Engineer: A tryptophan, with its broad indole ring, sits in a strand at the binding site on our target, the antitermination protein NusG from Coriobacteriia. The binder is a helical minibinder.

Target sequence: MWYVVQVETGREKTACDDIKQAADDVLDECFVPQYLTGKRRPDGTWIPSKERLFPGYLICVTSQVDELADKLRRVRSLTKILGNDNAFIPLTEDERAWVQKVTQKDQRTVGESVGYMEDGKLVIVEGPLKGREDWVRKVNHRKRLAYLEMPMGGRTVRAQAGLQMVSKTQGKLLDREK

Starting binder: NEEEEDEELKEFLKNKEARIRKKAEEIIAKGNPSEEDIFSLMSLIRIFNEGLATYIKRQAKKAAQ

Structure prediction before any mutation:
């Protein structure tokens, strides 16, 4: 089963590595989901990069969540990084299925989507956000970002994901045209 | 640093190429591509070409040094 775990923001990678070291025998996987984005260099070129999909969270996959929780409580470095409740919040099947589908196992990185605006509505034609347009609250086409509100562990979380806005007629990226 | 950026760009290009290939295979399997299918494929190809041009320029600049 897949569980969301809250950690101190900025410590996600460290917590993930420490969890694996302390509890590898009861873990199928522990990872920090990322999304593909980029930075524009001063010369105008776009260089891809990765950012945390859910800042302050990581995912543990285990069939032995009670044993995992016991092992992690014994590790003092993790006690400082994990949230006060140290809760393992199970993902719903729909949440798990989406994350598993879009975060290919060896990268755990959500790829970019491609979309355009039609009659004031976002149309996504390719990528992980296709069929999930109702999660998108705002788009910044210059940064190639969609700002999302999505369900995760029985709550609504804020996330970001790559969204490449193109012209409907030519498929041209809009971040250079305005 | 530039070496990390180049590795990220290489990984990006590899992944985009795989998505293009998969999309093309899906279109071929349908046998009658829709307008949306062609637009999606062309959009992926354009994004790949932009990244490839960036990569080539960066490698050529390094070779000239």

Analyst: All the structures and binding effects here come from computation, and none from laboratory measurement.

Engineer: Binder Phe39, in helix 2, rests against target Tyr116, Val125, Val166, Ser167, Lys168 and Gly171. Does Phe39Tyr disrupt association?

Analyst: Yes, association is predicted to suffer, and the starting design remains the running best. The candidate has no reliable placement on the target. A hydroxyl may be hard to accommodate in this largely nonpolar patch.

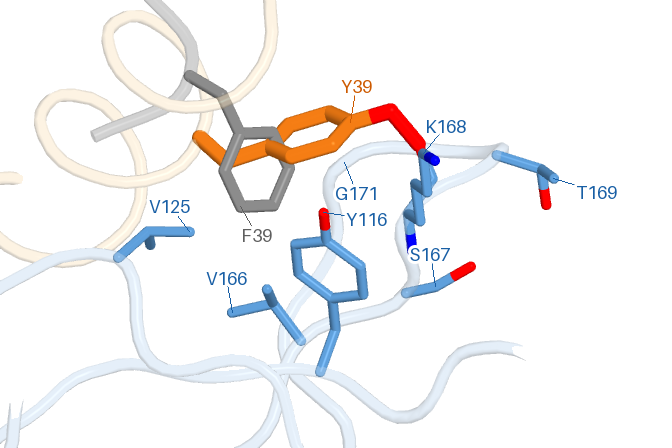
Phe39Tyr near target Tyr116, Val125 and Val166, with the old side chain gray, the new one orange and target residues blue. In every panel, a dashed line is a polar contact in that particular model; some don't hold up in repeat predictions, and the text doesn't count them.

Engineer: Might Phe39Trp, at the same patch, be expected to bind more poorly?

Analyst: Yes, much poorer binding is expected, again without a dependable pose. Both replacements enlarge the ring and add a polar group, so the patch seems to favor phenylalanine's size and nonpolar character.

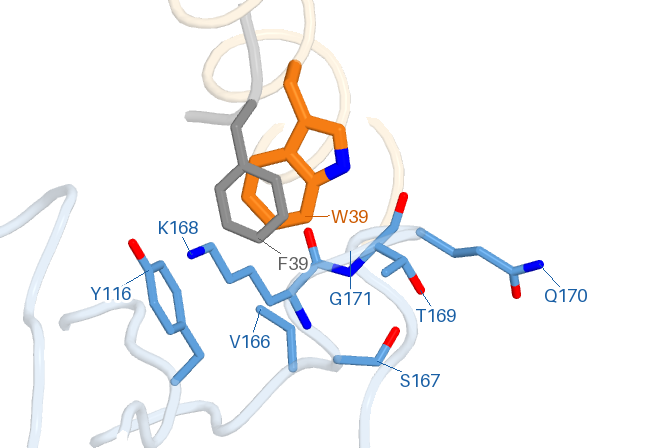
Phe39Trp laid onto the earlier pose, near target Tyr116, Val166 and Lys168.

Engineer: Binder Arg58, late in helix 2, touches target Ile47 and lies near the like charge of target Arg41. Does Arg58Met make the binder stick better?

Analyst: No, predicted binding is worse, and the pose is uncertain. Removing a repulsion ought to help, so these contacts leave the result unexplained.

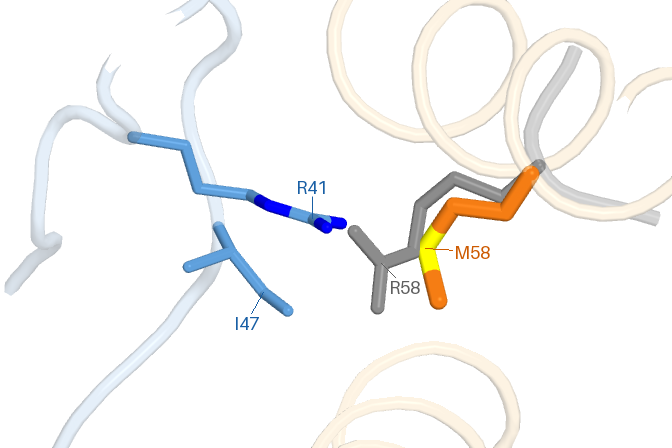
Arg58Met beside target Arg41 and Ile47.

Engineer: Binder Ser43, in helix 2, only grazes target Val114, Val166 and Gly171. True or false: Ser43Phe makes a weaker binder.

Analyst: True, it is predicted to be weaker, with no clear docking position. The valines offer nonpolar surface, but there may be too little room for a ring.

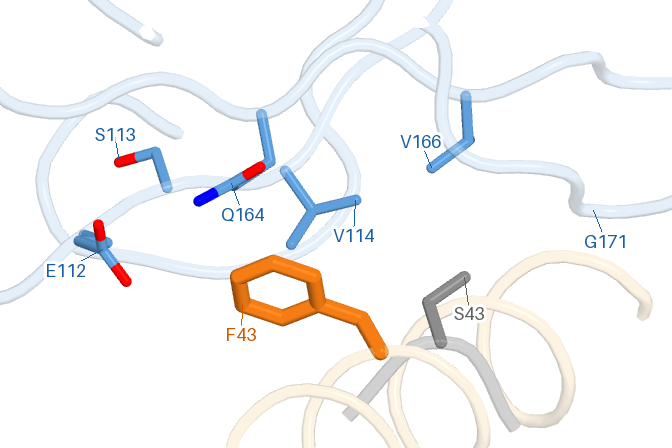
Ser43Phe among target Val114, Val166 and Gly171.

Engineer: Binder Lys16, in helix 1, forms a salt bridge with target Glu112. Does Lys16Trp disrupt association?

Analyst: No, association is predicted to improve, making this the running best. Trp16 lies against target Glu112 and Val114, and binder Ile47 now reaches Val114 too. Covering that nonpolar surface apparently outweighs losing salt bridges here, from binder Glu36 to target Lys130, and from binder Glu50 to target Arg144.

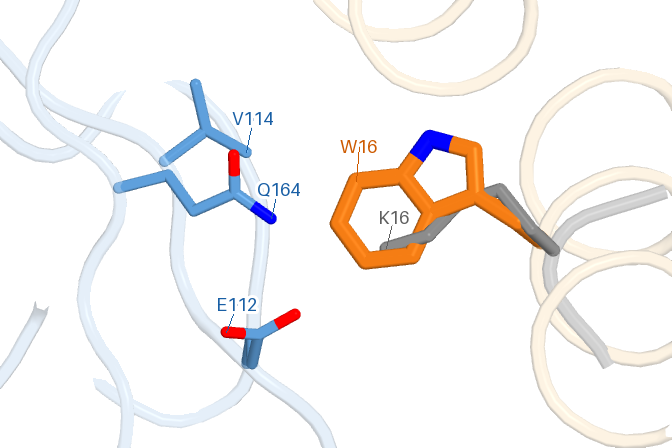
Lys16Trp with target Glu112, Val114 and Gln164.

Engineer: In helix 2 of that design, Glu50 touches target Leu173 and Arg58 touches target Ile47. Might Glu50Pro/Arg58Lys bind more poorly?

Analyst: Yes, far poorer binding is expected, and no trustworthy pose emerges. Proline breaks a helix's backbone hydrogen bonding, which makes it a suspect, but this candidate cannot separate the two replacements.

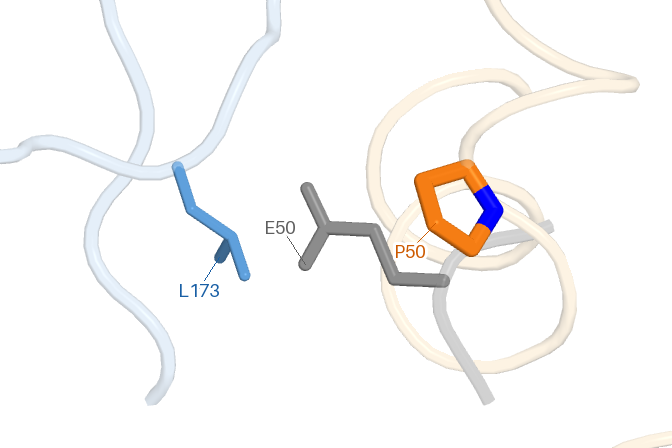
Glu50Pro laid onto the earlier pose, beside target Leu173.

Engineer: Binder Thr54, also in helix 2, just brushes target Thr45, Trp46 and Ile47. Does Thr54Asn improve binding?

Analyst: Yes, greatly in the predictions, so it joins Trp16 in the running best. Asn54 nestles against target Thr45 and Trp46 and hydrogen-bonds to the Trp46 backbone. Its amide reaches farther than threonine's hydroxyl and probably anchors this strand. Binder Leu9 and Phe12 also gain contact with Trp46, and binder Glu8 with target Pro48, while binder Arg58 leaves target Ile47.

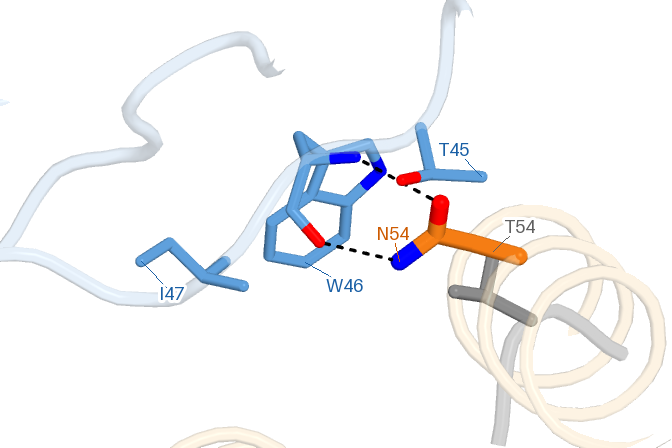
Thr54Asn against target Thr45, Trp46 and Ile47.

Engineer: Arg19, in the binder's helix 1, hydrogen-bonds to the backbone of target Glu112 and pairs with target Glu126. Arg46, in helix 2, touches target Gln170. True or false: Arg19His/Arg46Gln weakens binding.

Analyst: True, the predicted loss is large, and the pose is unresolved. Histidine is shorter and mostly neutral, so it may miss Arg19's partners, though either replacement could be responsible.

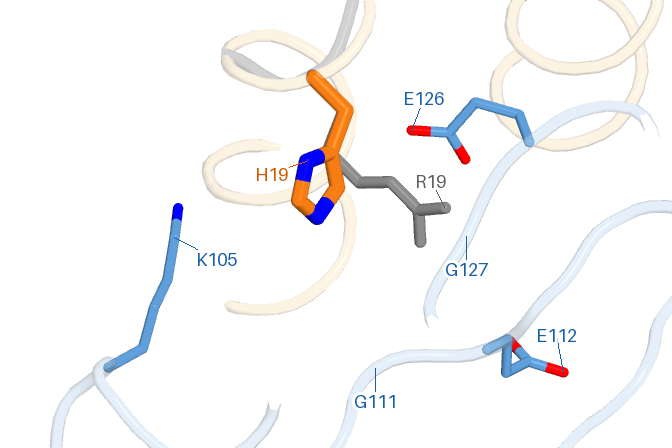
Arg19His laid onto the earlier pose, near target Glu112 and Glu126.

Engineer: Binder Arg58 now rests on target Thr45 and hydrogen-bonds to it, still near target Arg41. Does Arg58Lys alone disrupt association?

Analyst: Yes, severely, according to the model. Lys58 makes no lasting contact and the binder shifts, separating its Phe12 from target Leu36 and its Lys57 from target Thr45. Since methionine also fares worse, arginine's guanidinium group seems to offer something that length or charge alone cannot.

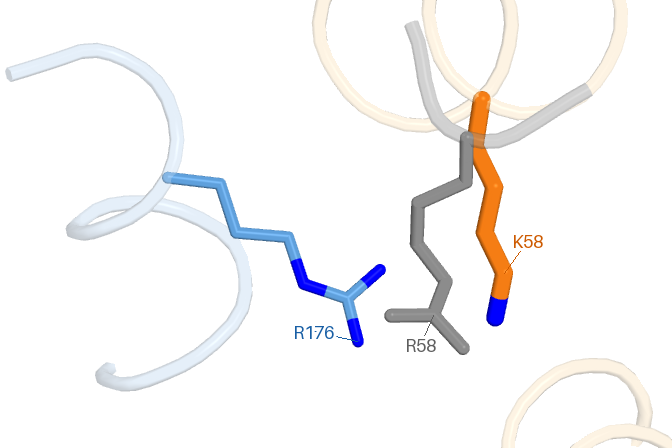
Arg58Lys with the old binder laid onto the new pose, and target Arg176 drawn.

Engineer: Binder Leu44, in helix 2, leans on target Glu126. Might Leu44Phe bind more poorly?

Analyst: Yes, it is expected to bind far more poorly, with no settled position. Leucine may fit against the glutamate's carbon chain in a way that a rigid ring cannot.

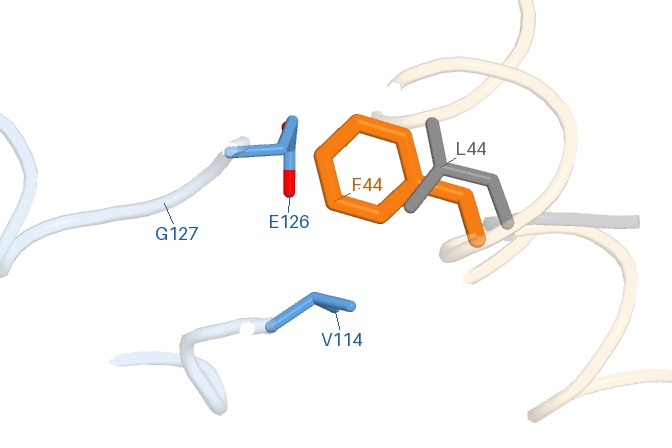
Leu44Phe laid onto the earlier pose, near target Val114, Glu126 and Gly127.

Engineer: Binder Arg46 touches target Gln170, and Lys57, farther along helix 2, touches target Thr45. Does Arg46Phe/Lys57Arg make the binder stick better?

Analyst: No, predicted binding is much worse. Phe46 still meets Gln170, but Arg57 has no stable partner. Binder Leu9 and Asn54 lose their packing against target Trp46, and binder Glu8 leaves target Pro48. That loosening may explain the drop, without showing which replacement causes it.

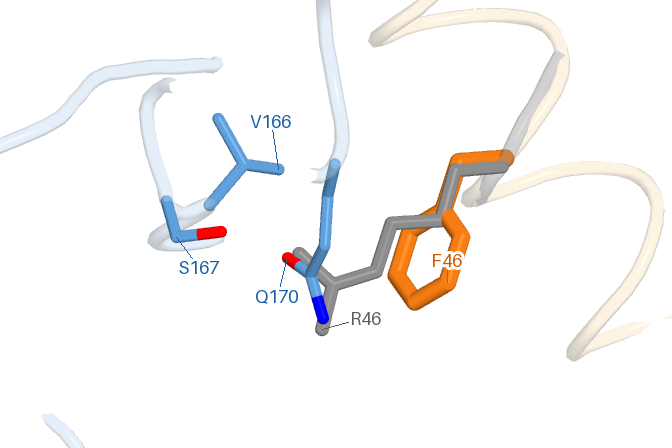
Arg46Phe near target Val166, Ser167 and Gln170.

Engineer: Binder Glu8, early in helix 1, sits against target Pro48. True or false: Glu8Leu makes a weaker binder.

Analyst: True, the prediction is weaker. Leu8 keeps the Pro48 contact, but binder Phe12, Asn54 and Lys57 lose packing against target Leu36, Trp46 and Thr45, respectively. The local contact does not explain those wider changes.

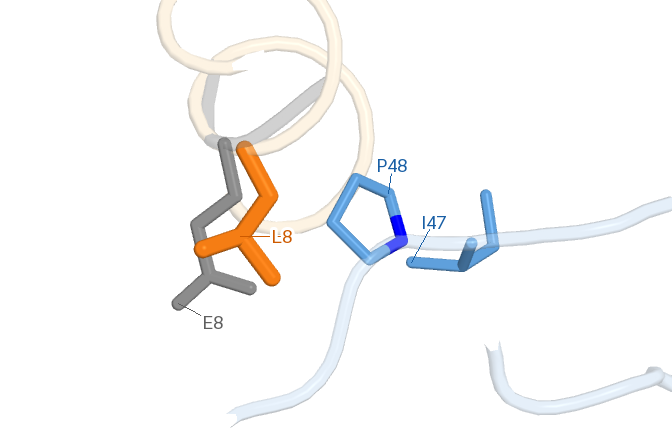
Glu8Leu beside target Ile47 and Pro48.

Engineer: Binder Trp16 covers target Glu112 and Val114. Does Trp16His disrupt association?

Analyst: Yes, the computed disruption is large. His16 holds no consistent contact, and binder Leu9 leaves target Trp46. Target Glu126 trades binder Arg19 for Lys23, and binder Glu50 pairs with target Arg144 but nears the like charge of target Asp175. Tryptophan outranks both lysine and histidine, suggesting that a broad nonpolar face matters here.

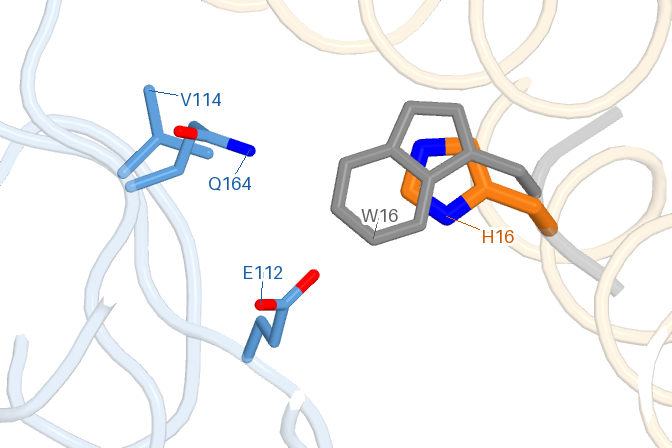
Trp16His with target Glu112, Val114 and Gln164.

Engineer: Binder Phe39 still occupies the patch around target Tyr116, Val125 and Val166, and binder Leu44 still meets target Glu126. Might Phe39Met/Leu44Asp bind more poorly?

Analyst: Yes, far poorer binding is expected, with no credible pose. Methionine gives up the ring's shape, and aspartate puts a negative charge near Glu126. Either or both could matter.

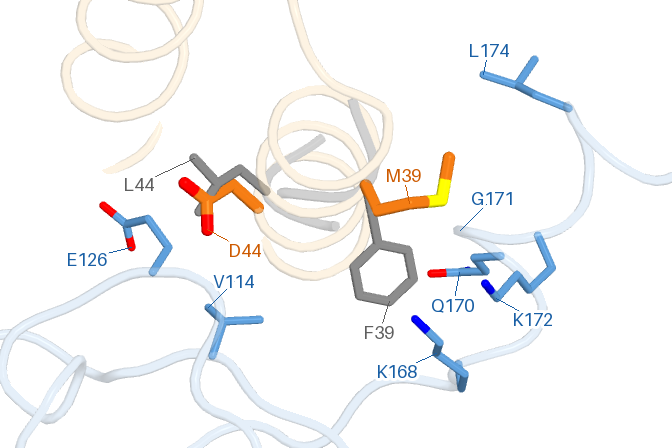
Phe39Met/Leu44Asp laid onto the earlier pose, near target Val114, Glu126, Lys168 and Gly171.

Engineer: Binder Glu35, in helix 2, has no persistent contact with the target. Does Glu35Leu improve binding?

Analyst: No, predicted binding falls sharply and the placement becomes doubtful. No lost contact at this position accounts for that.

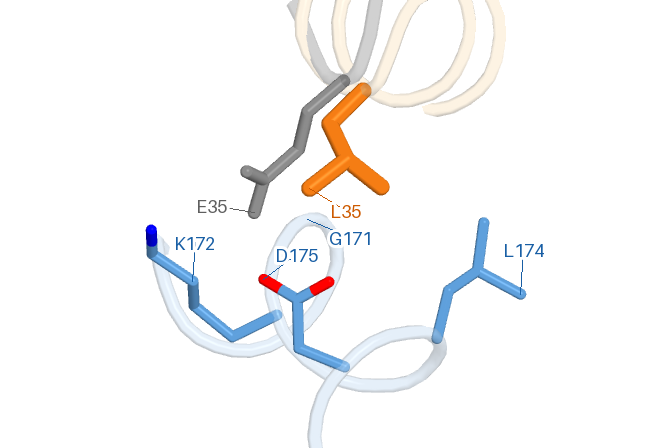
Glu35Leu laid onto the earlier pose, near target Lys172, Leu174 and Asp175.

Engineer: Binder Ser40, in helix 2, hydrogen-bonds to the backbone of target Val125. True or false: Ser40Trp weakens binding.

Analyst: True, binding is modelled as weaker. Trp40 spreads over target Tyr116, Val125, Val166 and Lys168, but the hydrogen bond disappears and binder Phe39 loses Tyr116 and Val125. Binder Phe12 also leaves target Leu36. The new ring seems to compete with Phe39 for the same surface.

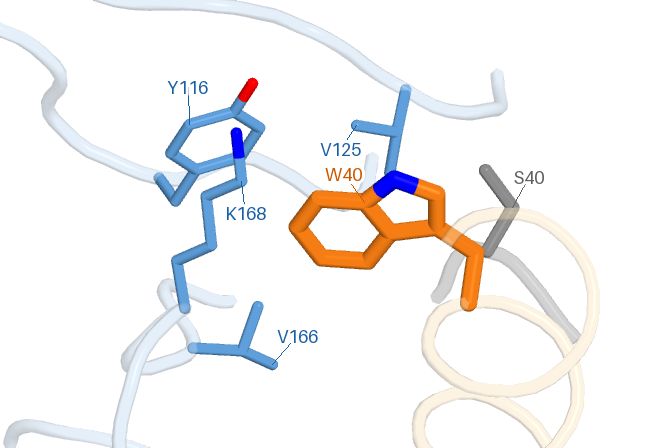
Ser40Trp against target Tyr116, Val125, Val166 and Lys168.

Engineer: Binder Phe12, in helix 1, contacts target Leu36, Trp46 and Pro48, while Asn49, in helix 2, has no regular partner. Does Phe12Tyr/Asn49Glu disrupt association?

Analyst: No, stronger association is predicted, and this becomes the running best. Tyr12 keeps the ring's contacts and adds hydrogen bonds to target Glu112, Arg144 and Gln164. Glu49 stays unengaged, while binder Glu50 gains packing and a hydrogen bond with target Trp46, plus a salt bridge with target Arg176. A hydroxyl with polar partners is a plausible explanation, but neither replacement appears alone, so the gain belongs to the pair.

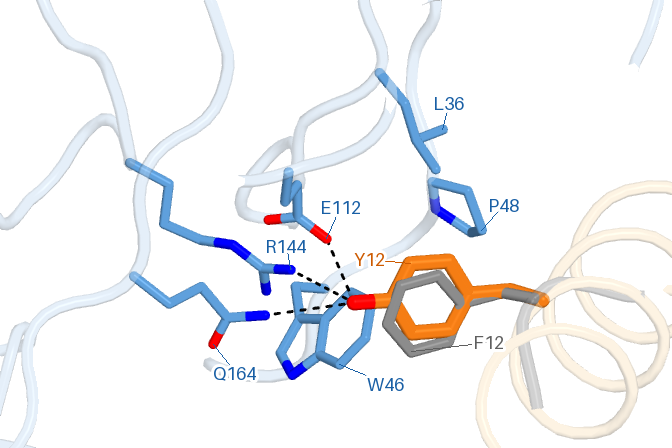
Phe12Tyr among target Leu36, Trp46, Pro48, Glu112, Arg144 and Gln164.

Engineer: Which design is best overall?

Analyst: The one carrying Phe12Tyr/Lys16Trp/Asn49Glu/Thr54Asn. It is predicted to bind far better than the start, with a well-defined interface.

Final binder: NEEEEDEELKEYLKNWEARIRKKAEEIIAKGNPSEEDIFSLMSLIRIFEEGLANYIKRQAKKAAQ

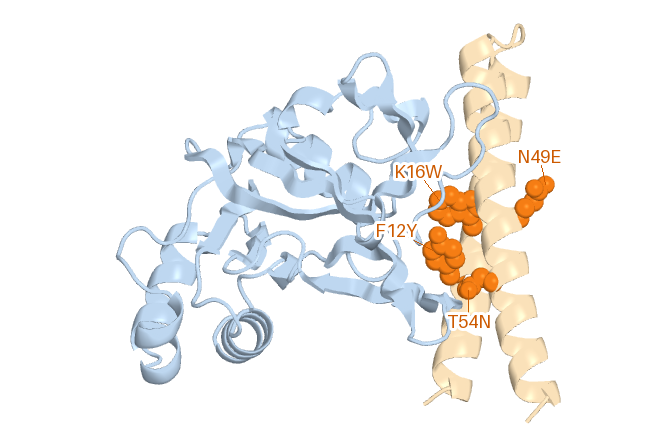
The final complex, with the target pale blue, the binder pale orange and side chains that differ from the start as orange spheres.

Engineer: What does this target want from a binder?

Analyst: The predictions favor surrounding target Trp46 from both helices, with binder Leu9, Tyr12, Glu50 and Asn54. Position 54 suits an amide that reaches the target backbone, and the ring at 12 accommodates a hydroxyl among polar neighbors. Nearby, binder Arg58 holds target Thr45.

They also favor nonpolar cover for the target's valines: binder Trp16 on Val114, Ile47 on Val114 and Val166, and Phe39 on Val125, Val166 and neighboring Tyr116. Small serines suit binder positions 40 and 43, and leucine suits 44, beside target Glu126. Binder Arg19 supplies that glutamate's salt bridge, although its contribution is never isolated.

They disfavor bulky rings at binder positions 40, 43 and 44, larger or more polar rings at 39, histidine at 16, lysine or methionine at 58, and leucine for the glutamates at 8 and 35. Added bulk is favored where it covers more target surface without displacing a well-seated neighbor.